# Side-chain replacements in a minibinder against 2-isopropylmalate synthase

The target was 2-isopropylmalate synthase from Actinomycetes.

Target sequence: MDELRIRTTILQEGPAASIRLTDQQVSALGGARNAPVTVTIGDRTARLRIGQMGGESMVGLSKASRAELGVEYGDEVEAIIALDTADRPVELPPELEAALAEDPAARAAFDSLAPSKRKEMARGIADAKAAETKQRRLEKALEQLRAITAG

Starting binder sequence: SGLSEREDREVIRRLLREIREAVRRGNIRDIFEVYREIRRLLAGGLSSEELAAAVRSFVERFEFFAQINRPPAQPEEFLENVDYAAKRLERFLD

This is the structural model for those sequences.
Amino acid sequence: MDELRIRTTILQEGPAASIRLTDQQVSALGGARNAPVTVTIGDRTARLRIGQMGGESMVGLSKASRAELGVEYGDEVEAIIALDTADRPVELPPELEAALAEDPAARAAFDSLAPSKRKEMARGIADAKAAETKQRRLEKALEQLRAITAG
Amino acid sequence: SGLSEREDREVIRRLLREIREAVRRGNIRDIFEVYREIRRLLAGGLSSEELAAAVRSFVERFEFFAQINRPPAQPEEFLENVDYAAKRLERFLD
């Protein structure tokens, strides 16, 4: 069971912000490098996600997330970070995980799906026994995800 | 540098114009199409390490913003963030 309590500064990243995590802190959480998390500061909690930039792990904060948490750039806070088990994705087939790692648009679209739809897509690929069928289902899934990112 | 770097810079400038125009239109699909082309150029190798580092920084910022804004869920903030990333790379090229 992995809950981090850290004292940290809210960093600026252009119009966005972040909470930086060390590799040891990410390890202590026990989730994937891109795991969904809850972040609690004071009595406010936001549902966020670990991301990567420049080889470093961080939790990105949109304008909405900062408002929800009541924080601004430069604030020194005590943050409680835990894996978000209610939103935990079904373990992804390796093929899907690799494809999403290489396609940030598809990754974002996948993350925007309702949990049941994420599970359905992942299971559809995982349950295929023939490699050819698995590949076809992966390609169809990526097509659907890319259509979601279409403006 | 030399001609090869000049050619690379001109291609990147064109793509930045395209992505910023797509931002002005609010066209998220076009934004991702241009992003993918920039990523392909980076993966294929750019003529100078300094240019490659600047382009890699843009790609990393783009991917970070795509993750936190989850387009199409938060399109307005994503557009703002992409514009910020594009302007940073444009300033490097100036």

Every structure and every judgement of binding described here came from prediction, not measurement.

## Helices 2 and 3 of the binder

With R39->Y + F65->K, the first step, the predicted affinity of the binder fell sharply. In the starting design, binder R39 had hydrogen-bonded to the backbone of target E102 from helix 2, while F65 on helix 3 had rested against target E13 and A16. The variant could not be placed reliably on the target, so its contacts were unknown and neither replacement could be singled out. The starting design remained the parent sequence, the best so far and the basis for the next step.

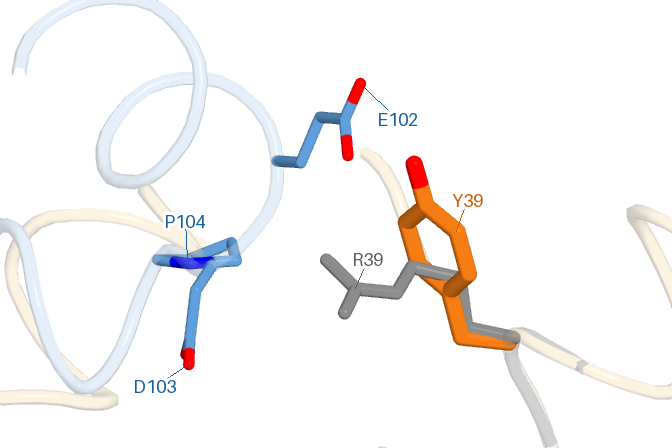
R39->Y near target E102, D103 and P104, with the variant laid onto the earlier pose (old side chain gray, new one orange, target residues blue). Only one of the repeated predictions is pictured each time, with dashes for its possible hydrogen bonds; the discussion ignores those that don't recur across predictions.

In step 2, R39->F + F65->Y in the binder strengthened predicted binding. The binder shifted on the target, and F39 lay against target E95, A131, K134 and Q135. Although mostly polar at their tips, these residues have hydrocarbon portions that can cradle a ring. Binder Y65 still touched target A16 and now hydrogen-bonded to the backbone of E13, while binder F32 gained target P94 and E97, and binder Y35 also reached P94. Either replacement, or the new seating they produced together, may have been responsible. Both were carried forward.

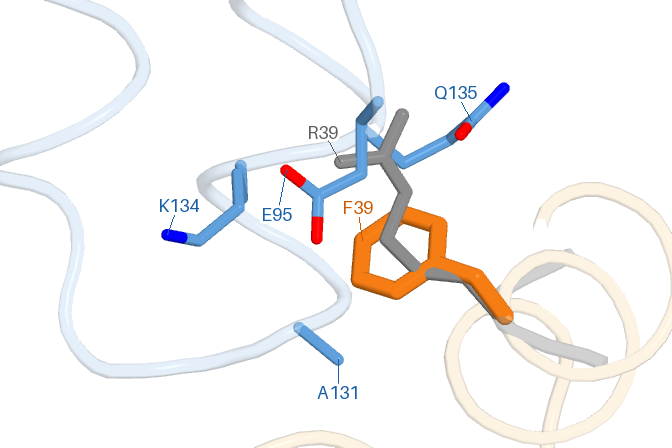
R39->F among target E95, A131, K134 and Q135, with the old binder laid onto the new pose.

Carrying E33->A + R36->L, the binder of step 3 improved on the parent sequence in predicted binding. Position 33 on helix 2 only grazed target E102, before and after. Binder R36 had formed a salt bridge with E102 and lain over target A98 and A99; leucine gave up the bridge, kept both alanines and added target E95. A nonpolar side chain plausibly suited this alanine patch better, although removing the binder's negative charge near E102 may also have helped. This variant became the parent sequence.

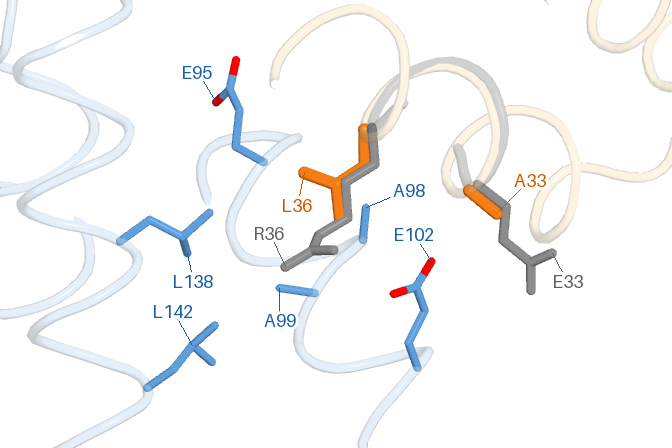
E33->A + R36->L with target E95, A98, A99, E102, L138 and L142.

## Helix 1 and the face of helix 2

When the binder was edited by L16->A in step 4, it was predicted to bind about as strongly. Neither side chain at this helix 1 position made lasting contact with the target, which fitted the neutral result. The replacement was not kept.

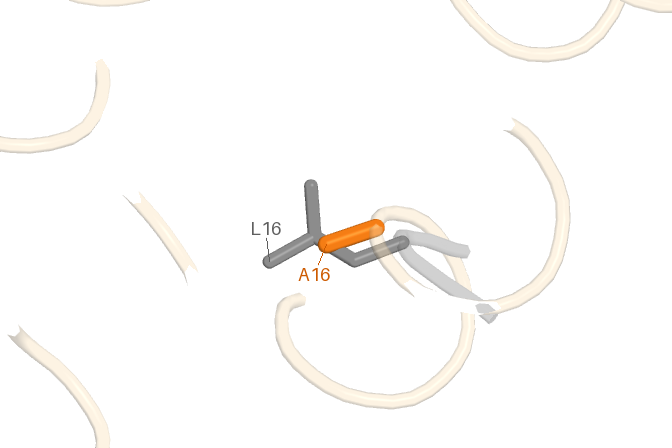
L16->A, with no target residue close enough to be drawn.

With L36->P, in step 5, the computed affinity fell. Proline retained target A98 but no longer reached E95 or A99, and binder R29 lost its hydrogen bond to the backbone of target A101. Proline is compact and lacks the amide hydrogen that a helix uses, so it probably both covered less of the patch and disturbed helix 2. Leucine stayed.

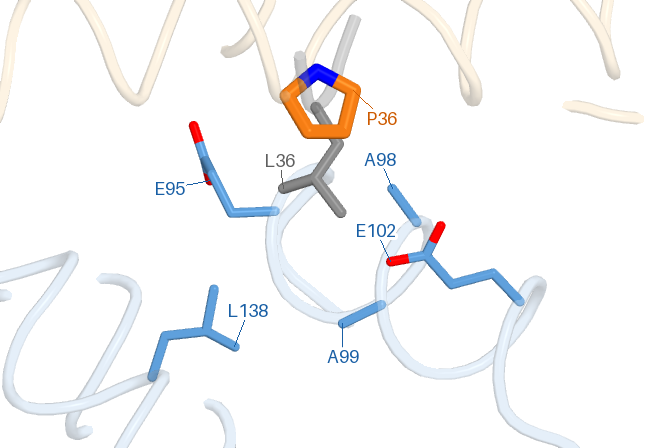
L36->P with target E95, A98, A99, E102 and L138.

The single replacement F32->Y, in step 6, strengthened modelled binding. Both rings lay against target P94, E97 and A98, so the contacts did not explain the gain. One possibility was that tyrosine preserved the aromatic packing on proline while its hydroxyl better suited the polar surroundings of the glutamate. Y32 entered the parent sequence.

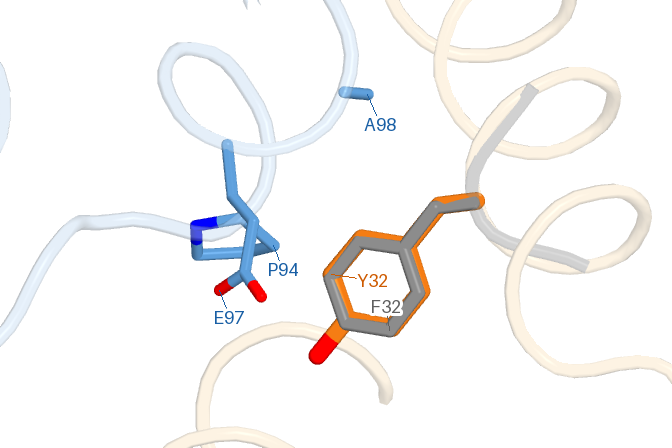
F32->Y against target P94, E97 and A98.

## The target surfaces around S62 and A98

Carrying G44->S + I68->V, the binder of step 7 was impaired in predicted binding. Position 44 on helix 2 had no persistent target contact in either form. On helix 3, valine kept isoleucine's contacts with target G60 and S62 and added L61. These contacts offered no evident cause for the decline, and the pair was discarded.

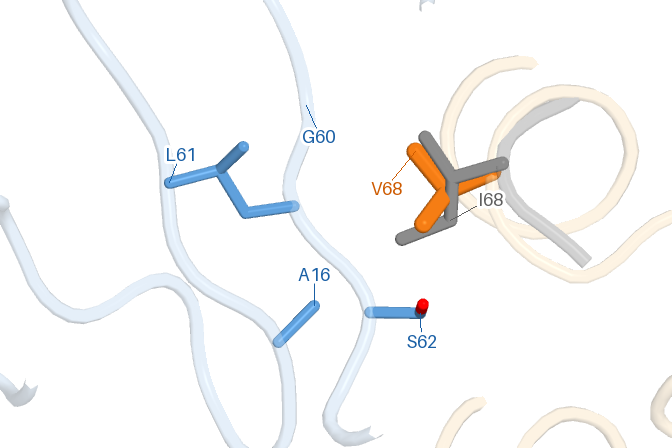
I68->V beside target A16, G60, L61 and S62.

Edited by Y32->H + E77->Q in step 8, the binder was expected to bind about as strongly as before. Histidine, another ring with polar character, met the same target residues as tyrosine: P94, E97 and A98. On binder helix 4, E77 had touched target S62 and K63 and hydrogen-bonded to the K63 backbone; glutamine stayed against K63 and bonded to the backbone of target A64 instead. Both new residues seemed to fill similar roles to the old, and neither was adopted.

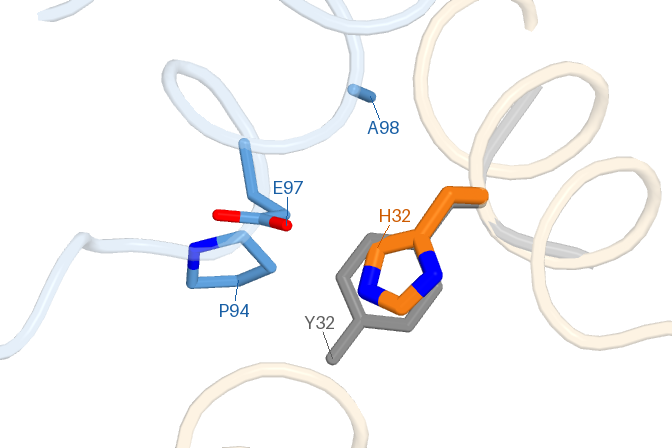
Y32->H against target P94, E97 and A98.

With R29->I + Y32->W, in step 9, the predicted affinity dropped. Binder R29 had hydrogen-bonded to the backbone of target A101, whereas isoleucine, short and without a side-chain donor, made no lasting contact. Binder W32 kept target E97 and A98 but lost P94, perhaps because the larger ring sat differently. Either loss could have mattered, and the parent sequence stood.

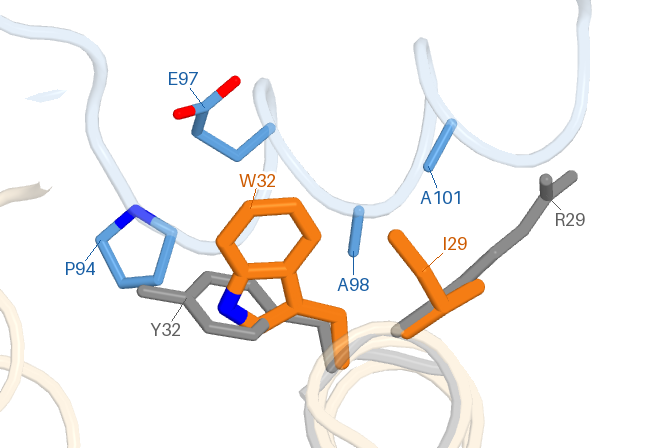
R29->I + Y32->W with target P94, E97, A98 and A101.

In step 10, S57->A + N69->F on binder helix 3 weakened computed binding. Position 57 did not engage the target in either form, while F69 settled against target S62, which asparagine had only brushed. Other contacts rearranged. Binder R61 gained a salt bridge with target E13, binder F64 exchanged target E13 for G51, and binder Q67 hydrogen-bonded to the backbone of target R49. Binder Y65 lost both its bond to E13 and its contact with target A16. With gains and losses so mixed, the cause was uncertain, and the variant was set aside.

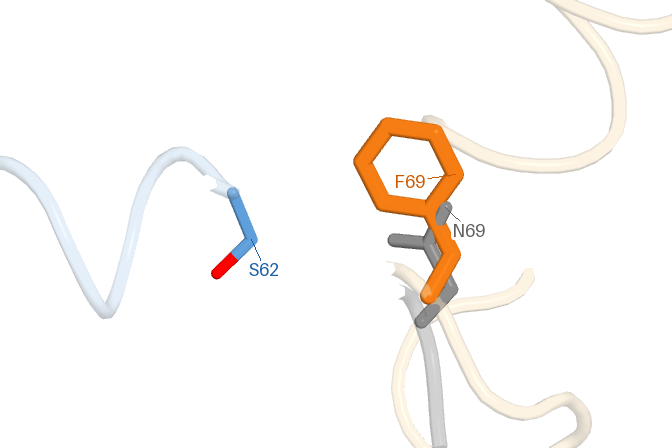
N69->F beside target S62.

Carrying I68->V alone, the binder of step 11 was essentially unchanged in predicted binding. Valine again met target G60, L61 and S62, so this surface accepted either branched side chain. The decline in step 7 therefore pointed to G44->S, alone or in combination, possibly because glycine allowed a backbone shape or close fit that serine did not. The parent sequence kept I68.

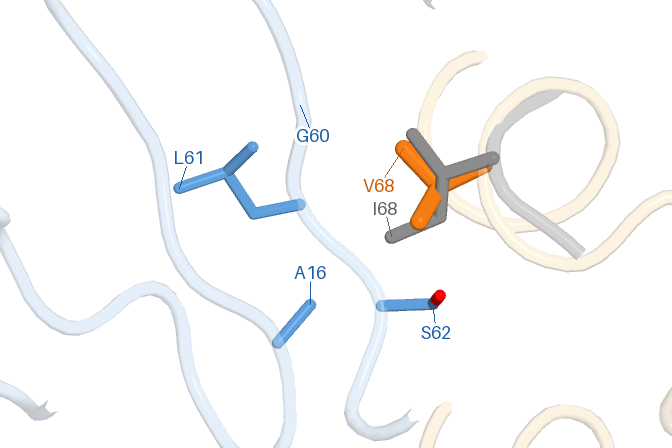
I68->V with target A16, G60, L61 and S62.

## The A131 patch and the binder's loops

When edited by L42->F + Q74->D in step 12, the binder was predicted to hold the target about as well. On helix 2, phenylalanine touched target A131 just as leucine had, and its extra bulk found no new partner. In the loop before helix 4, aspartate lost glutamine's marginal contact with target A64. Neither replacement was retained.

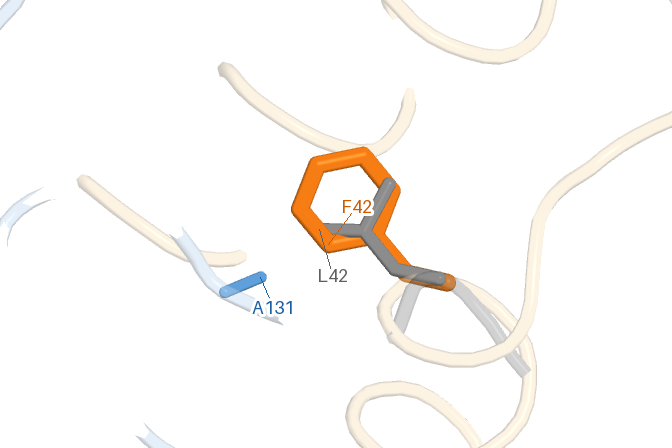
L42->F next to target A131.

With A73->G + E76->D, in step 13, the modelled affinity stayed about where it was. These binder positions, in the same loop and on helix 4 respectively, had no stable contact with the target before or after. The parent sequence was left as it was.

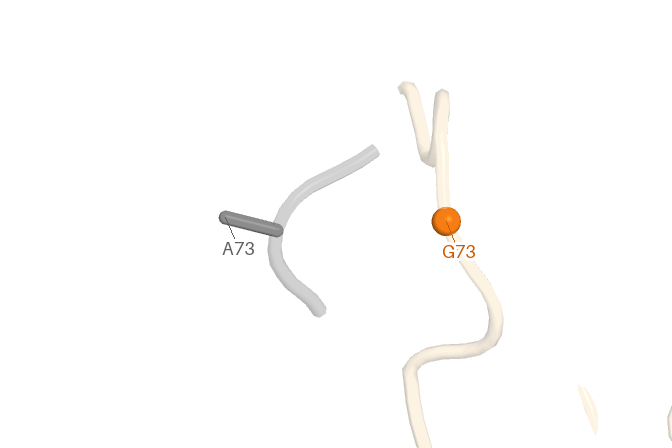
A73->G, with the old binder laid onto the new pose and no target residue near enough to be drawn.

In step 14, F39->M in the binder weakened predicted binding. Methionine kept target A131 and K134 but lost E95 and Q135. The salt bridge from binder R40 to target E139 also disappeared, as did the contact between binder E63 and target E95. Hydrophobicity alone thus seemed insufficient: the flat, rigid phenyl ring probably spanned this site better than a flexible chain could. F39 was kept.

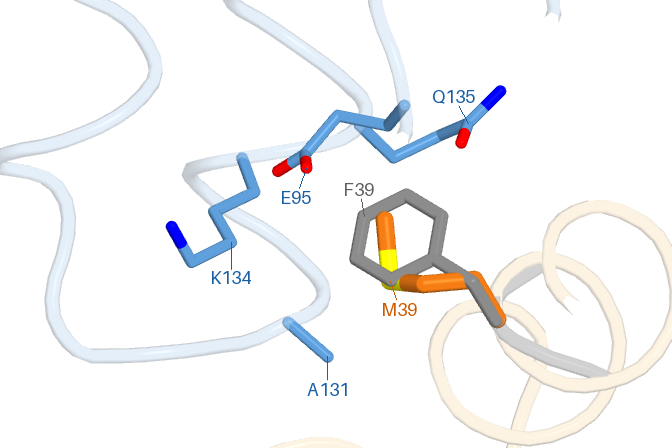
F39->M among target E95, A131, K134 and Q135.

Carrying S47->P + Q74->D, the binder of step 15 roughly matched the parent sequence in computed binding. Loop position 47 formed no lasting target contact as serine or proline, and binder D74 again gave up the faint contact with target A64. Proline appeared tolerable in this loop, unlike at position 36 within a contacting helix. The pair was not carried forward.

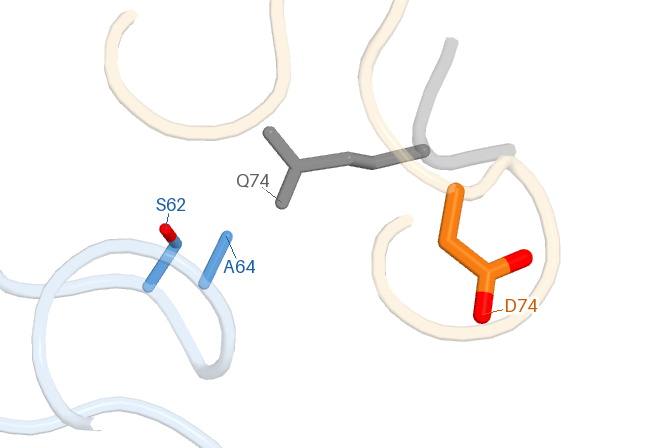
Q74->D near target S62 and A64.

## The target's strands and adjoining loops

Edited by N69->F + N81->A in step 16, the binder was expected to bind about as strongly. Binder F69 now lay against target P15 and A16 as well as S62, while binder E77 lost its contact with S62. On helix 4, A81 touched target P15 as asparagine had. Phenylalanine at position 69 was therefore not always harmful, and the difference from step 10 may have depended on the accompanying replacement. The parent sequence was unchanged.

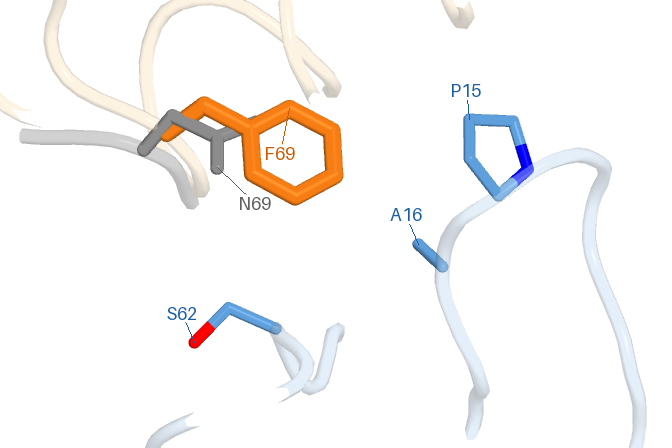
N69->F with target P15, A16 and S62.

With E60->S + I68->H, in step 17, the predicted affinity held roughly level. Binder S60 preserved the hydrogen bond to the backbone of target G54, which evidently needed no charge, and binder H68 kept target G60 but lost S62. As in step 10, binder R61 gained a salt bridge with target E13, binder F64 and Y65 lost their hold on that residue, and Y65 left target A16. Those losses alone were thus unlikely to explain the earlier decline. The variant was not adopted.

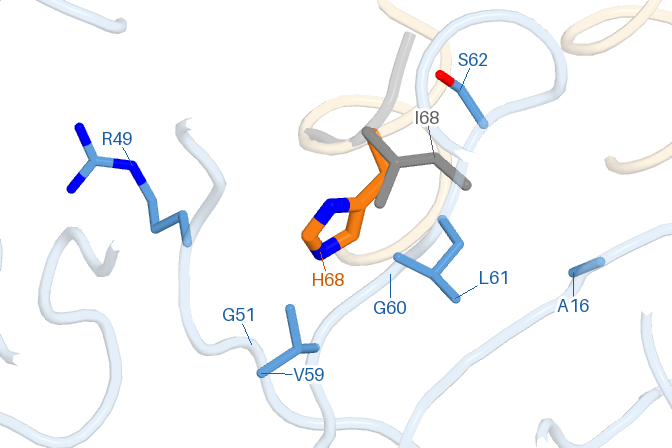
I68->H with target A16, R49, G51, V59, G60, L61 and S62.

## The middle of helix 2

In step 18, L36->Q + F39->W in the binder weakened modelled binding. The binder shifted, Q36 made no lasting contact in place of leucine's with target E95, A98 and A99, and W39 lay against target P104, away from the site around K134. Binder R29, Y32 and Y35 lost target A101, E97 and P94 respectively, although binder Q67 gained a hydrogen bond to the backbone of target R49. A polar residue over the alanines, an oversized ring, or both may have unseated helix 2. The parent sequence was retained.

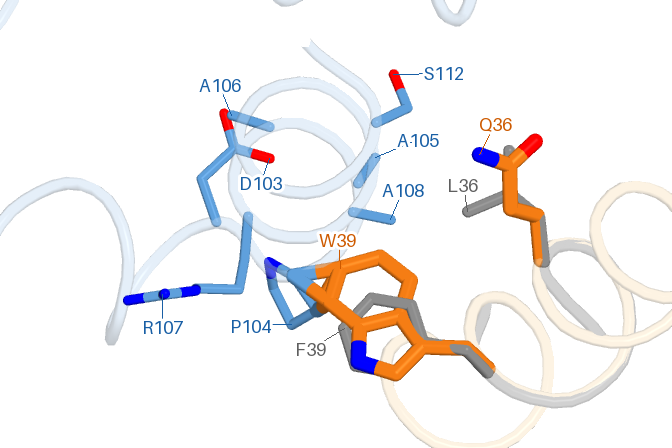
L36->Q + F39->W with target D103, P104, A105, A106, R107, A108 and S112, the old binder laid onto the new pose.

## The interface as a whole

The best design was that of step 6, which carried F32->Y + E33->A + R36->L + R39->F + F65->Y and was predicted to bind far better than the starting design.

Final binder sequence: SGLSEREDREVIRRLLREIREAVRRGNIRDIYAVYLEIFRLLAGGLSSEELAAAVRSFVERFEFYAQINRPPAQPEEFLENVDYAAKRLERFLD

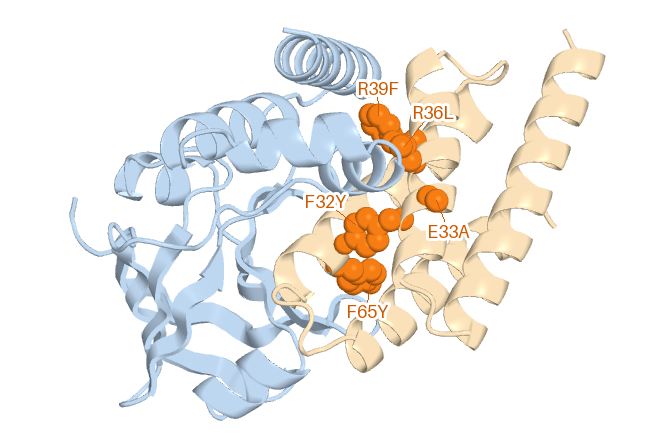
The whole final complex, with the target pale blue, the binder pale orange and side chains that differ from the start as orange spheres.

The predictions favored a binder whose helix 2 presented rings and nonpolar side chains to the target's helices: tyrosine at 32 against target P94, E97 and A98, leucine at 36 over target A98 and A99, and phenylalanine at 39 among target E95, A131, K134 and Q135. Single replacements supported each choice, over phenylalanine, proline and methionine respectively. In the confidently modelled final complex, polar links surrounded this core, joining binder R29, Y35, R40 and E63 to target A101, E95, E139 and K134 in turn.

On the target's strands and loops, the favored design placed aromatic residues at binder positions 64 and 65, near target M53 and A16, and a hydrogen-bonding residue at 60, with isoleucine or valine serving equally at 68. Binder E77, E80, N81 and Y84 covered the region of target K63 and P15. Of these, positions 64, 80 and 84 were never varied, so their roles rested on the model alone.

The predictions argued against proline at binder position 36 and methionine at 39. Less certainly, since they came in pairs, they disfavored R39->Y + F65->K, R29->I + Y32->W, S57->A + N69->F and L36->Q + F39->W, as well as serine at 44. Replacements away from the contact surface brought no predicted gain.